The starting design was a 75-residue minibinder set against the tail completion protein gp17 from Pseudomonadota. Every structure and outcome described here came from computation, and no binding was measured.

Target sequence: MEEDLRALLIADAGVAAAVAARVSWGGRPQGSDLPAILLHLVARPGAHLLDGPSGLVESRVQVDCWGRTYAGAKLAARAAERALDGFGRVGSGVIGGTRFQGIFRIVSRDMSEARIVDGGDVVEQLFATSMDFSIRHQEEP

Starting binder sequence: SPLDSENTLQGMRIFDEDDDLRYVVVLVRDDDGYRLEAYDASDLDGEPIKTLDLGDSLNYSREEVDAAALALVRQ

Folding the sequences together gives this model.
Amino acid sequence: MEEDLRALLIADAGVAAAVAARVSWGGRPQGSDLPAILLHLVARPGAHLLDGPSGLVESRVQVDCWGRTYAGAKLAARAAERALDGFGRVGSGVIGGTRFQGIFRIVSRDMSEARIVDGGDVVEQLFATSMDFSIRHQEEP
Amino acid sequence: SPLDSENTLQGMRIFDEDDDLRYVVVLVRDDDGYRLEAYDASDLDGEPIKTLDLGDSLNYSREEVDAAALALVRQ
Repeated sequence: MEEDLRALLIADAGVAAAVAARVSWGGRPQGSDLPAILLHLVARPGAHLLDGPSGLVESRVQVDCWGRTYAGAKLAARAAERALDGFGRVGSGVIGGTRFQGIFRIVSRDMSEARIVDGGDVVEQLFATSMDFSIRHQEEP
Repeated sequence: SPLDSENTLQGMRIFDEDDDLRYVVVLVRDDDGYRLEAYDASDLDGEPIKTLDLGDSLNYSREEVDAAALALVRQ
């Protein structure tokens, strides 16, 4: 599922306009590589398998859209949300070996990171919009 | 982590020159209104080391909230 979710985002024209191919799993934002999307699989108790015979799974993915400015982060987040929200409800929902049955946003919040020196001066600040998505998926037969 | 709470609307991670995490500051909303809570990185599961009440209506931009968060940890 992970590589196919990344491929979905990279193939989207709106996402490409916002972050090019800078979509990756894990890590921290790097100021030289922004705007970018960082993906994290969120562990959830008891909600992984929805239908054992079909192999239907629900996963929660945190989508962090980072920018050097708040506006850059917000543009990337809007593009990611348009690409993901409702995916798999219309059409095949198949990307690579994954059949996506539905993706929807759960929550969104604003984040930032700052680096300070002694005396409290800020030497770097980066901005993000962080979104959690529920992803229903199964392996393509 | 205070960043993962359902009540957290905005968060900031604050690093030192060596790129080590020093503080997490969160903007939260609950029945008492809006406030900032600053946490020492060594005790993210404990109580905030500083707080600032912001009232019942948030009349601050994102930039103003970030500036207030930085000011809170400088005290």

The binder laid its first strand alongside a strand of the target. Backbone hydrogen bonds ran from binder Leu9, Gly11, Arg13, Phe15 and Glu17 to target Asp110, Ser112, Ala114 and Ile116, joining the two proteins as neighbors in a β-sheet. Beyond the strand, binder Asp19 formed a salt bridge with target Arg28. The binder's helix supplied a second surface, with Arg62, Asp66, Leu70 and Arg74 facing the target. Each mutant was made from the best design so far, the incumbent, and compared with it.

The first mutant changed binder Phe15 to Gln. The phenyl ring had rested against target Arg28 and Glu113, while the backbone paired with Ala114 and Ile116. The predicted effect was negative. Gln15 kept the backbone pairing and hydrogen-bonded to Glu113, but it no longer lay against Arg28. Binder Asp19 also lost its salt bridge to that arginine, and binder Met12 lost touch with target Ser112. An aromatic face is a good partner for an arginine side chain, and a flexible amide was probably a poor replacement.

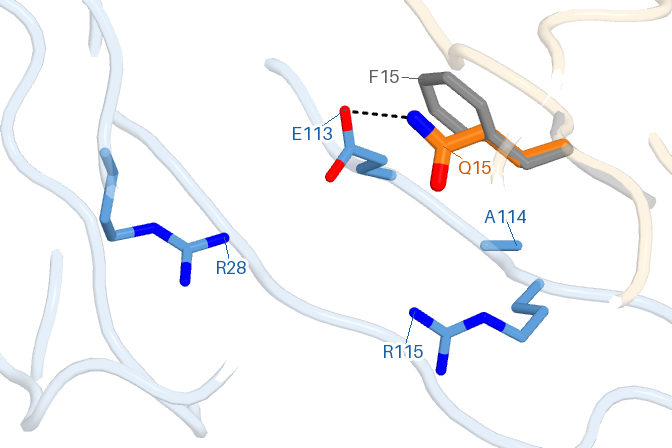
Binder Phe15 to Gln near target Arg28, Glu113, Ala114 and Arg115, with the old side chain in gray, the new one in orange and the target's residues in blue. Dashes in these pictures mark polar contacts in a single prediction; a bond that most other predictions lack is treated as absent in the text.

On the same strand, binder Arg13 was changed to Glu. The arginine had lain along target Glu113 and formed a salt bridge with it, above backbone bonds to Ser112 and Ala114. This mutant came out far behind in the prediction. The model could not place the binder with confidence, so there were no new contacts to interpret. A likely cause is that the substitution turned attraction into repulsion, setting one carboxylate beside another in the middle of the paired strands.

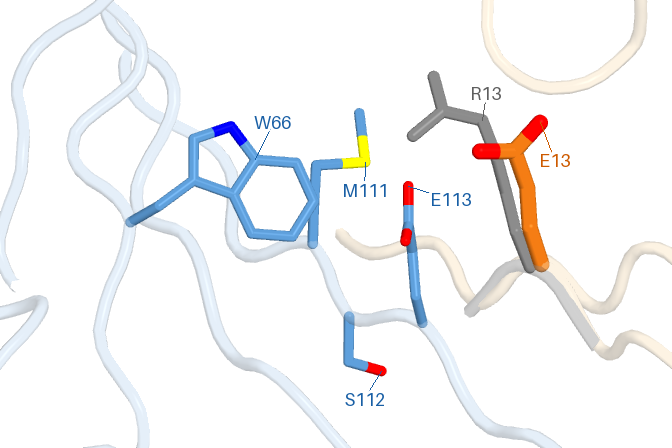
Binder Arg13 to Glu, shown with target Trp66, Met111, Ser112 and Glu113.

Binder Phe15 to Tyr added a hydroxyl to the ring that sat against target Arg28 and Glu113. The calculation rated it about level with the incumbent. Tyr15 stayed against both residues and hydrogen-bonded to them, and binder Arg62 picked up a bond to the backbone of target Ala128. Taken with the glutamine mutant, this suggests that the ring was what counted here and that extra hydrogen bonds added little.

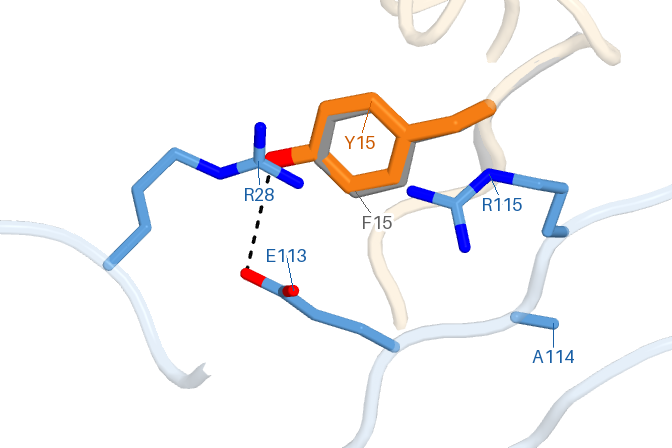
Binder Phe15 to Tyr, with target Arg28, Glu113, Ala114 and Arg115 around it.

In the helix, binder Asp66, which hydrogen-bonded to target Gln125, was lengthened to Glu. The predicted effect was neutral. Glu66 made the same bond, so the site apparently had room for a longer side chain. Elsewhere, the binder's Met12 contact with target Ser112 and its Arg62 salt bridge with target Asp110 both disappeared without a noticeable net cost.

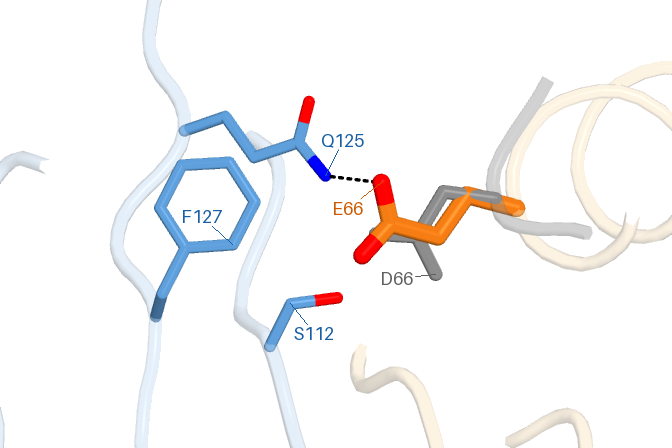
Binder Asp66 to Glu beside target Ser112, Gln125 and Phe127.

The next mutant took binder Asp16 to Ser, in the loop just past the strand. The aspartate had only grazed target Arg115 and Ile116. The two designs came out about even in the prediction. Serine made the same faint contact, which suggests that the acidic side chain had contributed little despite the nearby arginine.

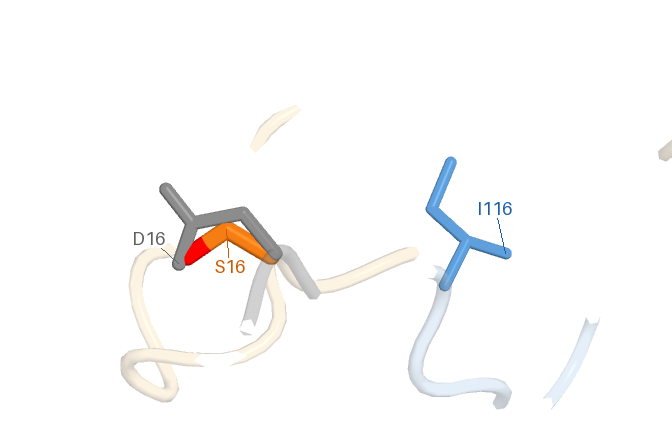
Binder Asp16 to Ser next to target Ile116.

Binder Asp66 to Asn removed the charge from the partner of target Gln125 while keeping its size. By the score, the mutant was neither superior nor inferior. Asn66 preserved the hydrogen bond, although binder Arg62 came away from target Asp110 and binder Met12 from target Ser112. A glutamine can bond with either an acid or an amide, which may be why Asp, Glu and Asn all served.

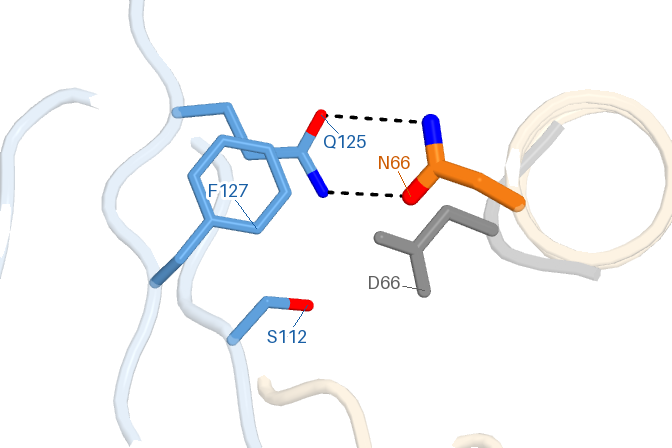
Binder Asp66 to Asn, drawn with target Ser112, Gln125 and Phe127.

Binder Arg13 to Gln put a neutral polar side chain in place of the salt bridge to target Glu113. The calculation disfavored it. Gln13 held on to the backbone bonds with Ser112 and Ala114 but lost all side-chain contact with Glu113, and a new bond from binder Arg62 to the target's Ala128 backbone did not make up the difference. The order at this position was now positive, then neutral, then negative by a wide margin, as would be expected if charge pairing with Glu113 mattered.

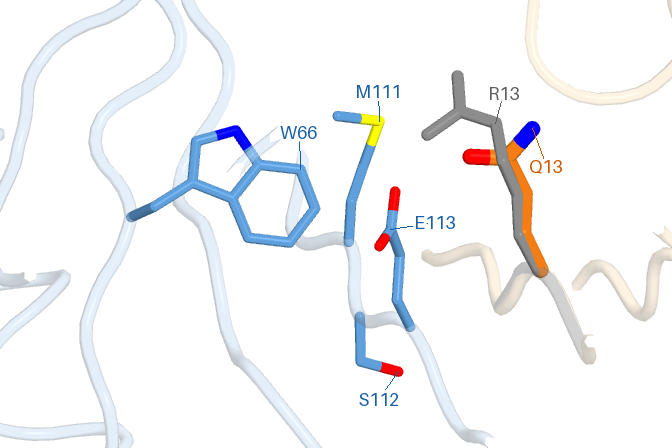
Binder Arg13 to Gln near target Trp66, Met111, Ser112 and Glu113.

At the beginning of the strand, binder Leu9 was changed to Arg. The leucine had engaged target Asp110 through a backbone hydrogen bond. The prediction was essentially unchanged. Arg9 lost that bond and only brushed target Arg109 and Asp110, forming no salt bridge. This end of the pairing seemed able to loosen at little cost.

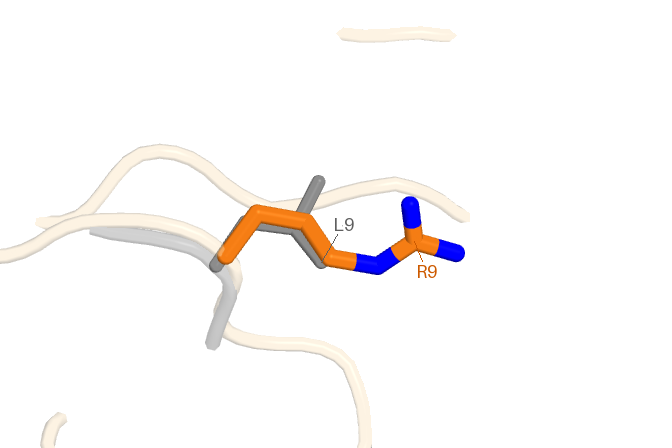
Binder Leu9 to Arg, with no target residue close enough to be drawn.

Binder Gly11 to Ala added a methyl group where the backbone bonded to target Asp110 and Ser112. This mutant ran level with the incumbent in the calculation. Ala11 kept the pairing, and the bond from binder Arg62 to the target's Ala128 backbone appeared again. The methyl seemed to fit without finding anything useful to touch.

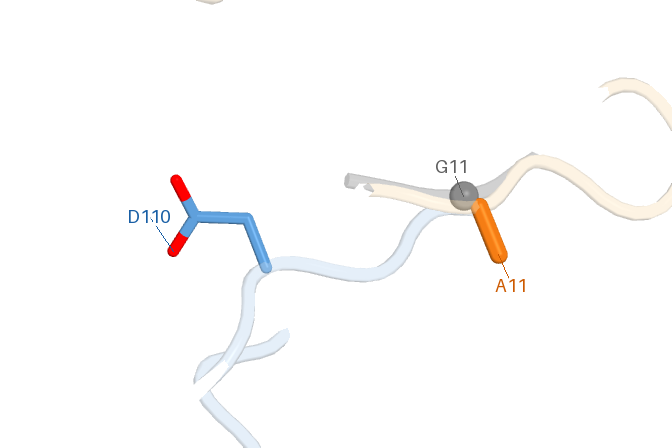
Binder Gly11 to Ala alongside target Asp110.

Binder Ile14, which nestled against target Ile116, was then swapped for its isomer Leu. The mutant was inferior by the score. Leu14 touched both Ala114 and Ile116, and binder Asp16 gained a backbone bond to target Arg115. However, binder Glu17 lost its backbone pairing with Ile116, and the Met12 contact with target Ser112 went too. Isoleucine branches at its β-carbon and suits strands better than leucine does, so the substitution may have disturbed the shape of the strand's far end.

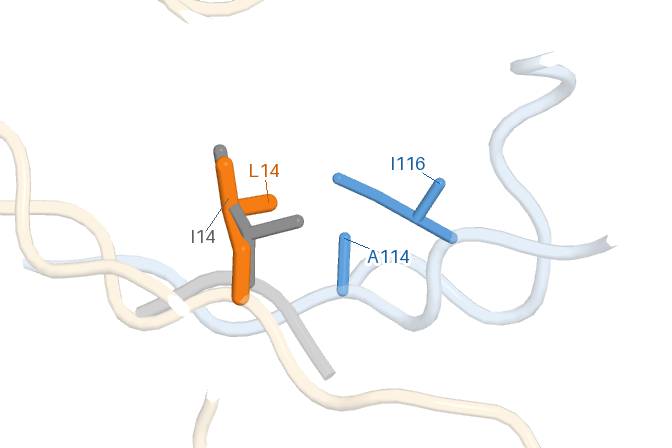
Binder Ile14 to Leu, shown with target Ala114 and Ile116.

Back in the helix, binder Arg62 to Asp reversed a charge. The arginine had leaned on target Tyr70 and Asp110 and formed a salt bridge with the latter. The predicted effect was positive, and this mutant became the incumbent. Asp62 stayed against Tyr70 and formed a salt bridge with target Lys74, though it now sat near the like charge of Asp110. Binder Gln10 gained a hydrogen bond to Tyr70 and binder Asp66 settled against that ring, while binder Met12 left target Ser112. The shorter side chain probably let its neighbors close in on the tyrosine, and it also removed a positive charge from the vicinity of Lys74.

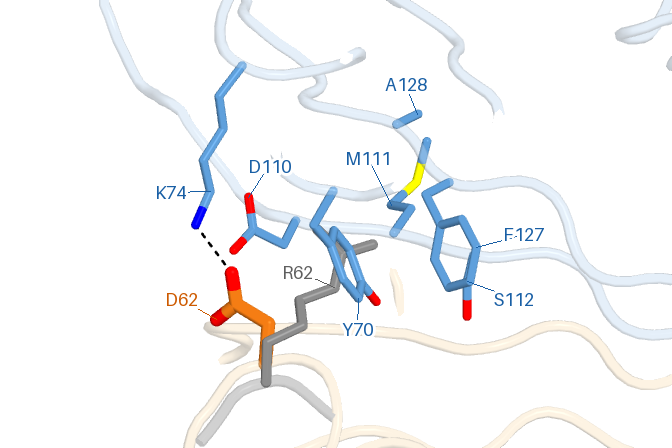
Binder Arg62 to Asp among target Tyr70, Lys74, Asp110, Met111, Ser112, Phe127 and Ala128.

With Asp62 carried forward, binder Leu9 was changed to Val. In this incumbent the leucine made only glancing contact with target Arg109 and Asp110. The calculation showed no real preference. Val9 was just as loosely engaged, so its greater liking for strands apparently bought nothing.

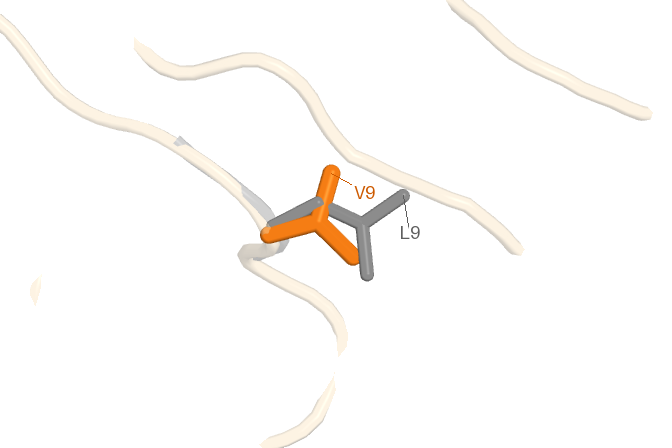
Binder Leu9 to Val in the Asp62 design, where no target residue is near enough to show.

Binder Asp62 to Asn neutralized the side chain that rested on target Tyr70, paired with Lys74 and lay close to Asp110. It came out ahead in the prediction and took over as the incumbent. Asn62 kept the Tyr70 contact and hydrogen-bonded to both Lys74 and Asp110. With opposite charges flanking the site, either arginine or aspartate would attract one neighbor and repel the other. An amide can accept a hydrogen bond from the lysine and donate one to the aspartate, which probably explains why it did best of the three.

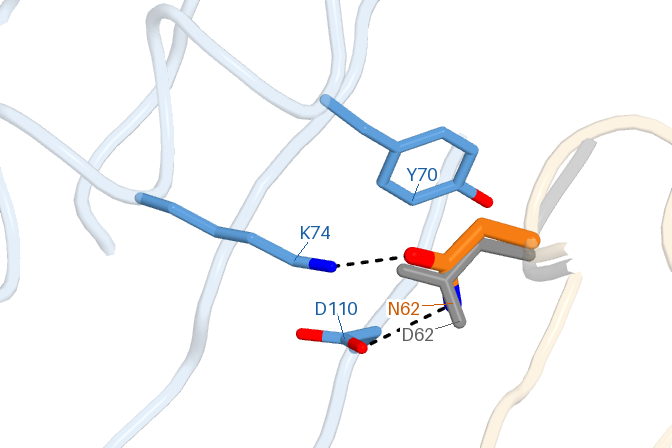
Binder Asp62 to Asn with target Tyr70, Lys74 and Asp110.

Binder Leu9 to Val was tried again on the Asn62 design, in which the leucine had regained its backbone bond to target Asp110. The result was a tie by the score. Val9 made the same bond, consistent with a contact that asked little of the side chain.

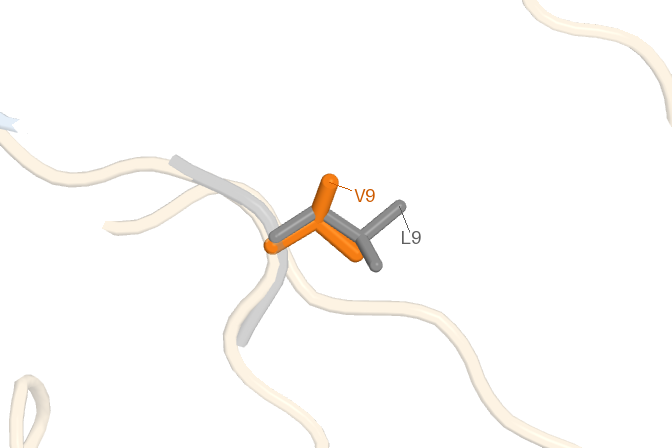
Binder Leu9 to Val in the Asn62 design, with no target residue within drawing distance.

In the loop ahead of the strand, binder Glu6 was changed to Pro. The glutamate had no lasting contact with the target. The predicted effect was negligible. Pro6 also stayed clear of the target, and any stiffening of the loop brought no visible benefit.

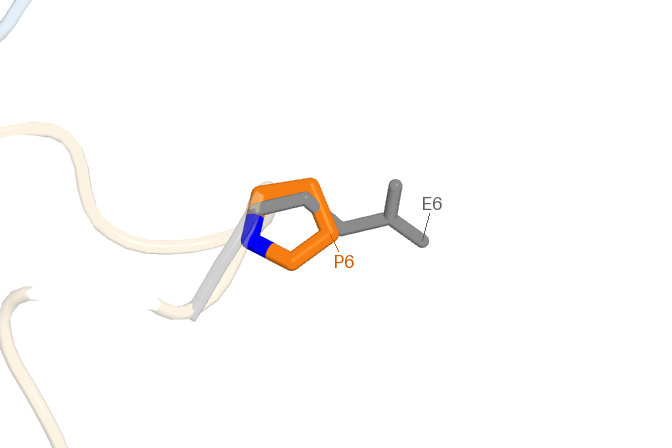
Binder Glu6 to Pro, with no target residue close enough to appear.

Binder Asp18 to Asn removed a charge from the loop after the strand, at another position without a persistent target contact. The mutant came out neither ahead nor behind in the prediction. Asn18 found no partner either, so the lost charge probably had little bearing on the interface.

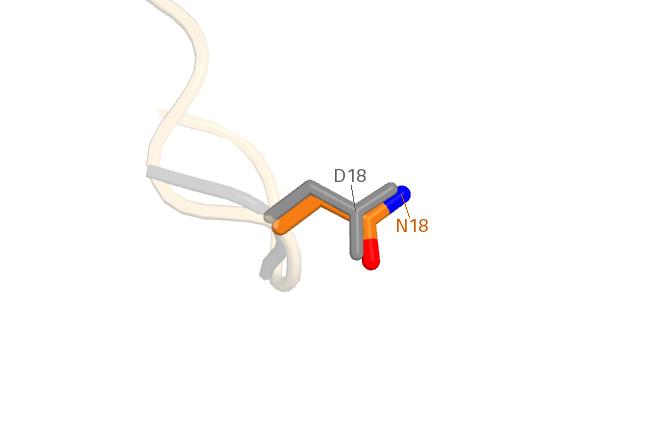
Binder Asp18 to Asn, too far from the target for any of its residues to be drawn.

The best design overall was the Asn62 mutant. It differed from the start only by Arg62 to Asn, reached by way of Asp, yet it came out far ahead in the prediction and had a confidently modelled interface.

Final binder sequence: SPLDSENTLQGMRIFDEDDDLRYVVVLVRDDDGYRLEAYDASDLDGEPIKTLDLGDSLNYSNEEVDAAALALVRQ

The strand pairing remained in place, and more of the binder had gathered around target Tyr70. Binder Gln10 hydrogen-bonded to it, and Asn62, Glu63 and Asp66 lay against it. Asp66 also made hydrogen bonds to target Tyr70, Ser112 and Gln125.

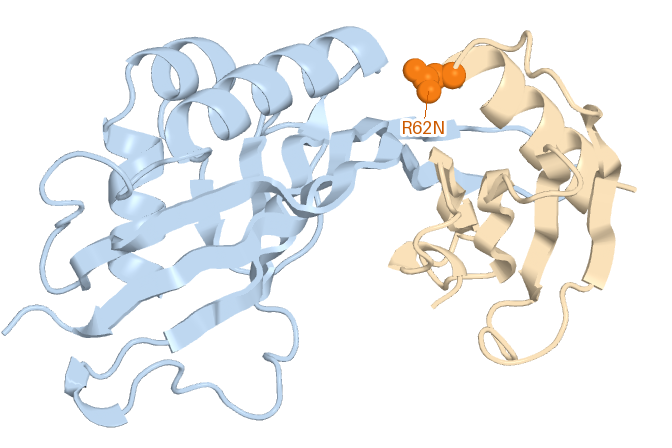
The whole final complex, with the target in pale blue, the binder in pale orange and the side chain that differs from the start as orange spheres.

For this target, the predictions favor a binder that pairs a strand with the stretch from Asp110 to Ile116 and sets a helix against Tyr70. On the binder's strand, they favor arginine at position 13 opposite target Glu113, β-branched isoleucine at 14 against target Ile116, and an aromatic ring, Phe or Tyr, at 15 against target Arg28. On the helix, they favor a short, neutral amide at 62 that can bond to both target Lys74 and Asp110. Position 66 accepted Asp, Glu or Asn as a partner for target Gln125, although the alternatives were tested only alongside Arg62. Binder positions 6, 9, 11, 16 and 18 tolerated the substitutions tried. The calculations argue against leucine at 14, giving up the ring at 15, a charged side chain at 62 and losing the positive charge at 13, above all to an acid.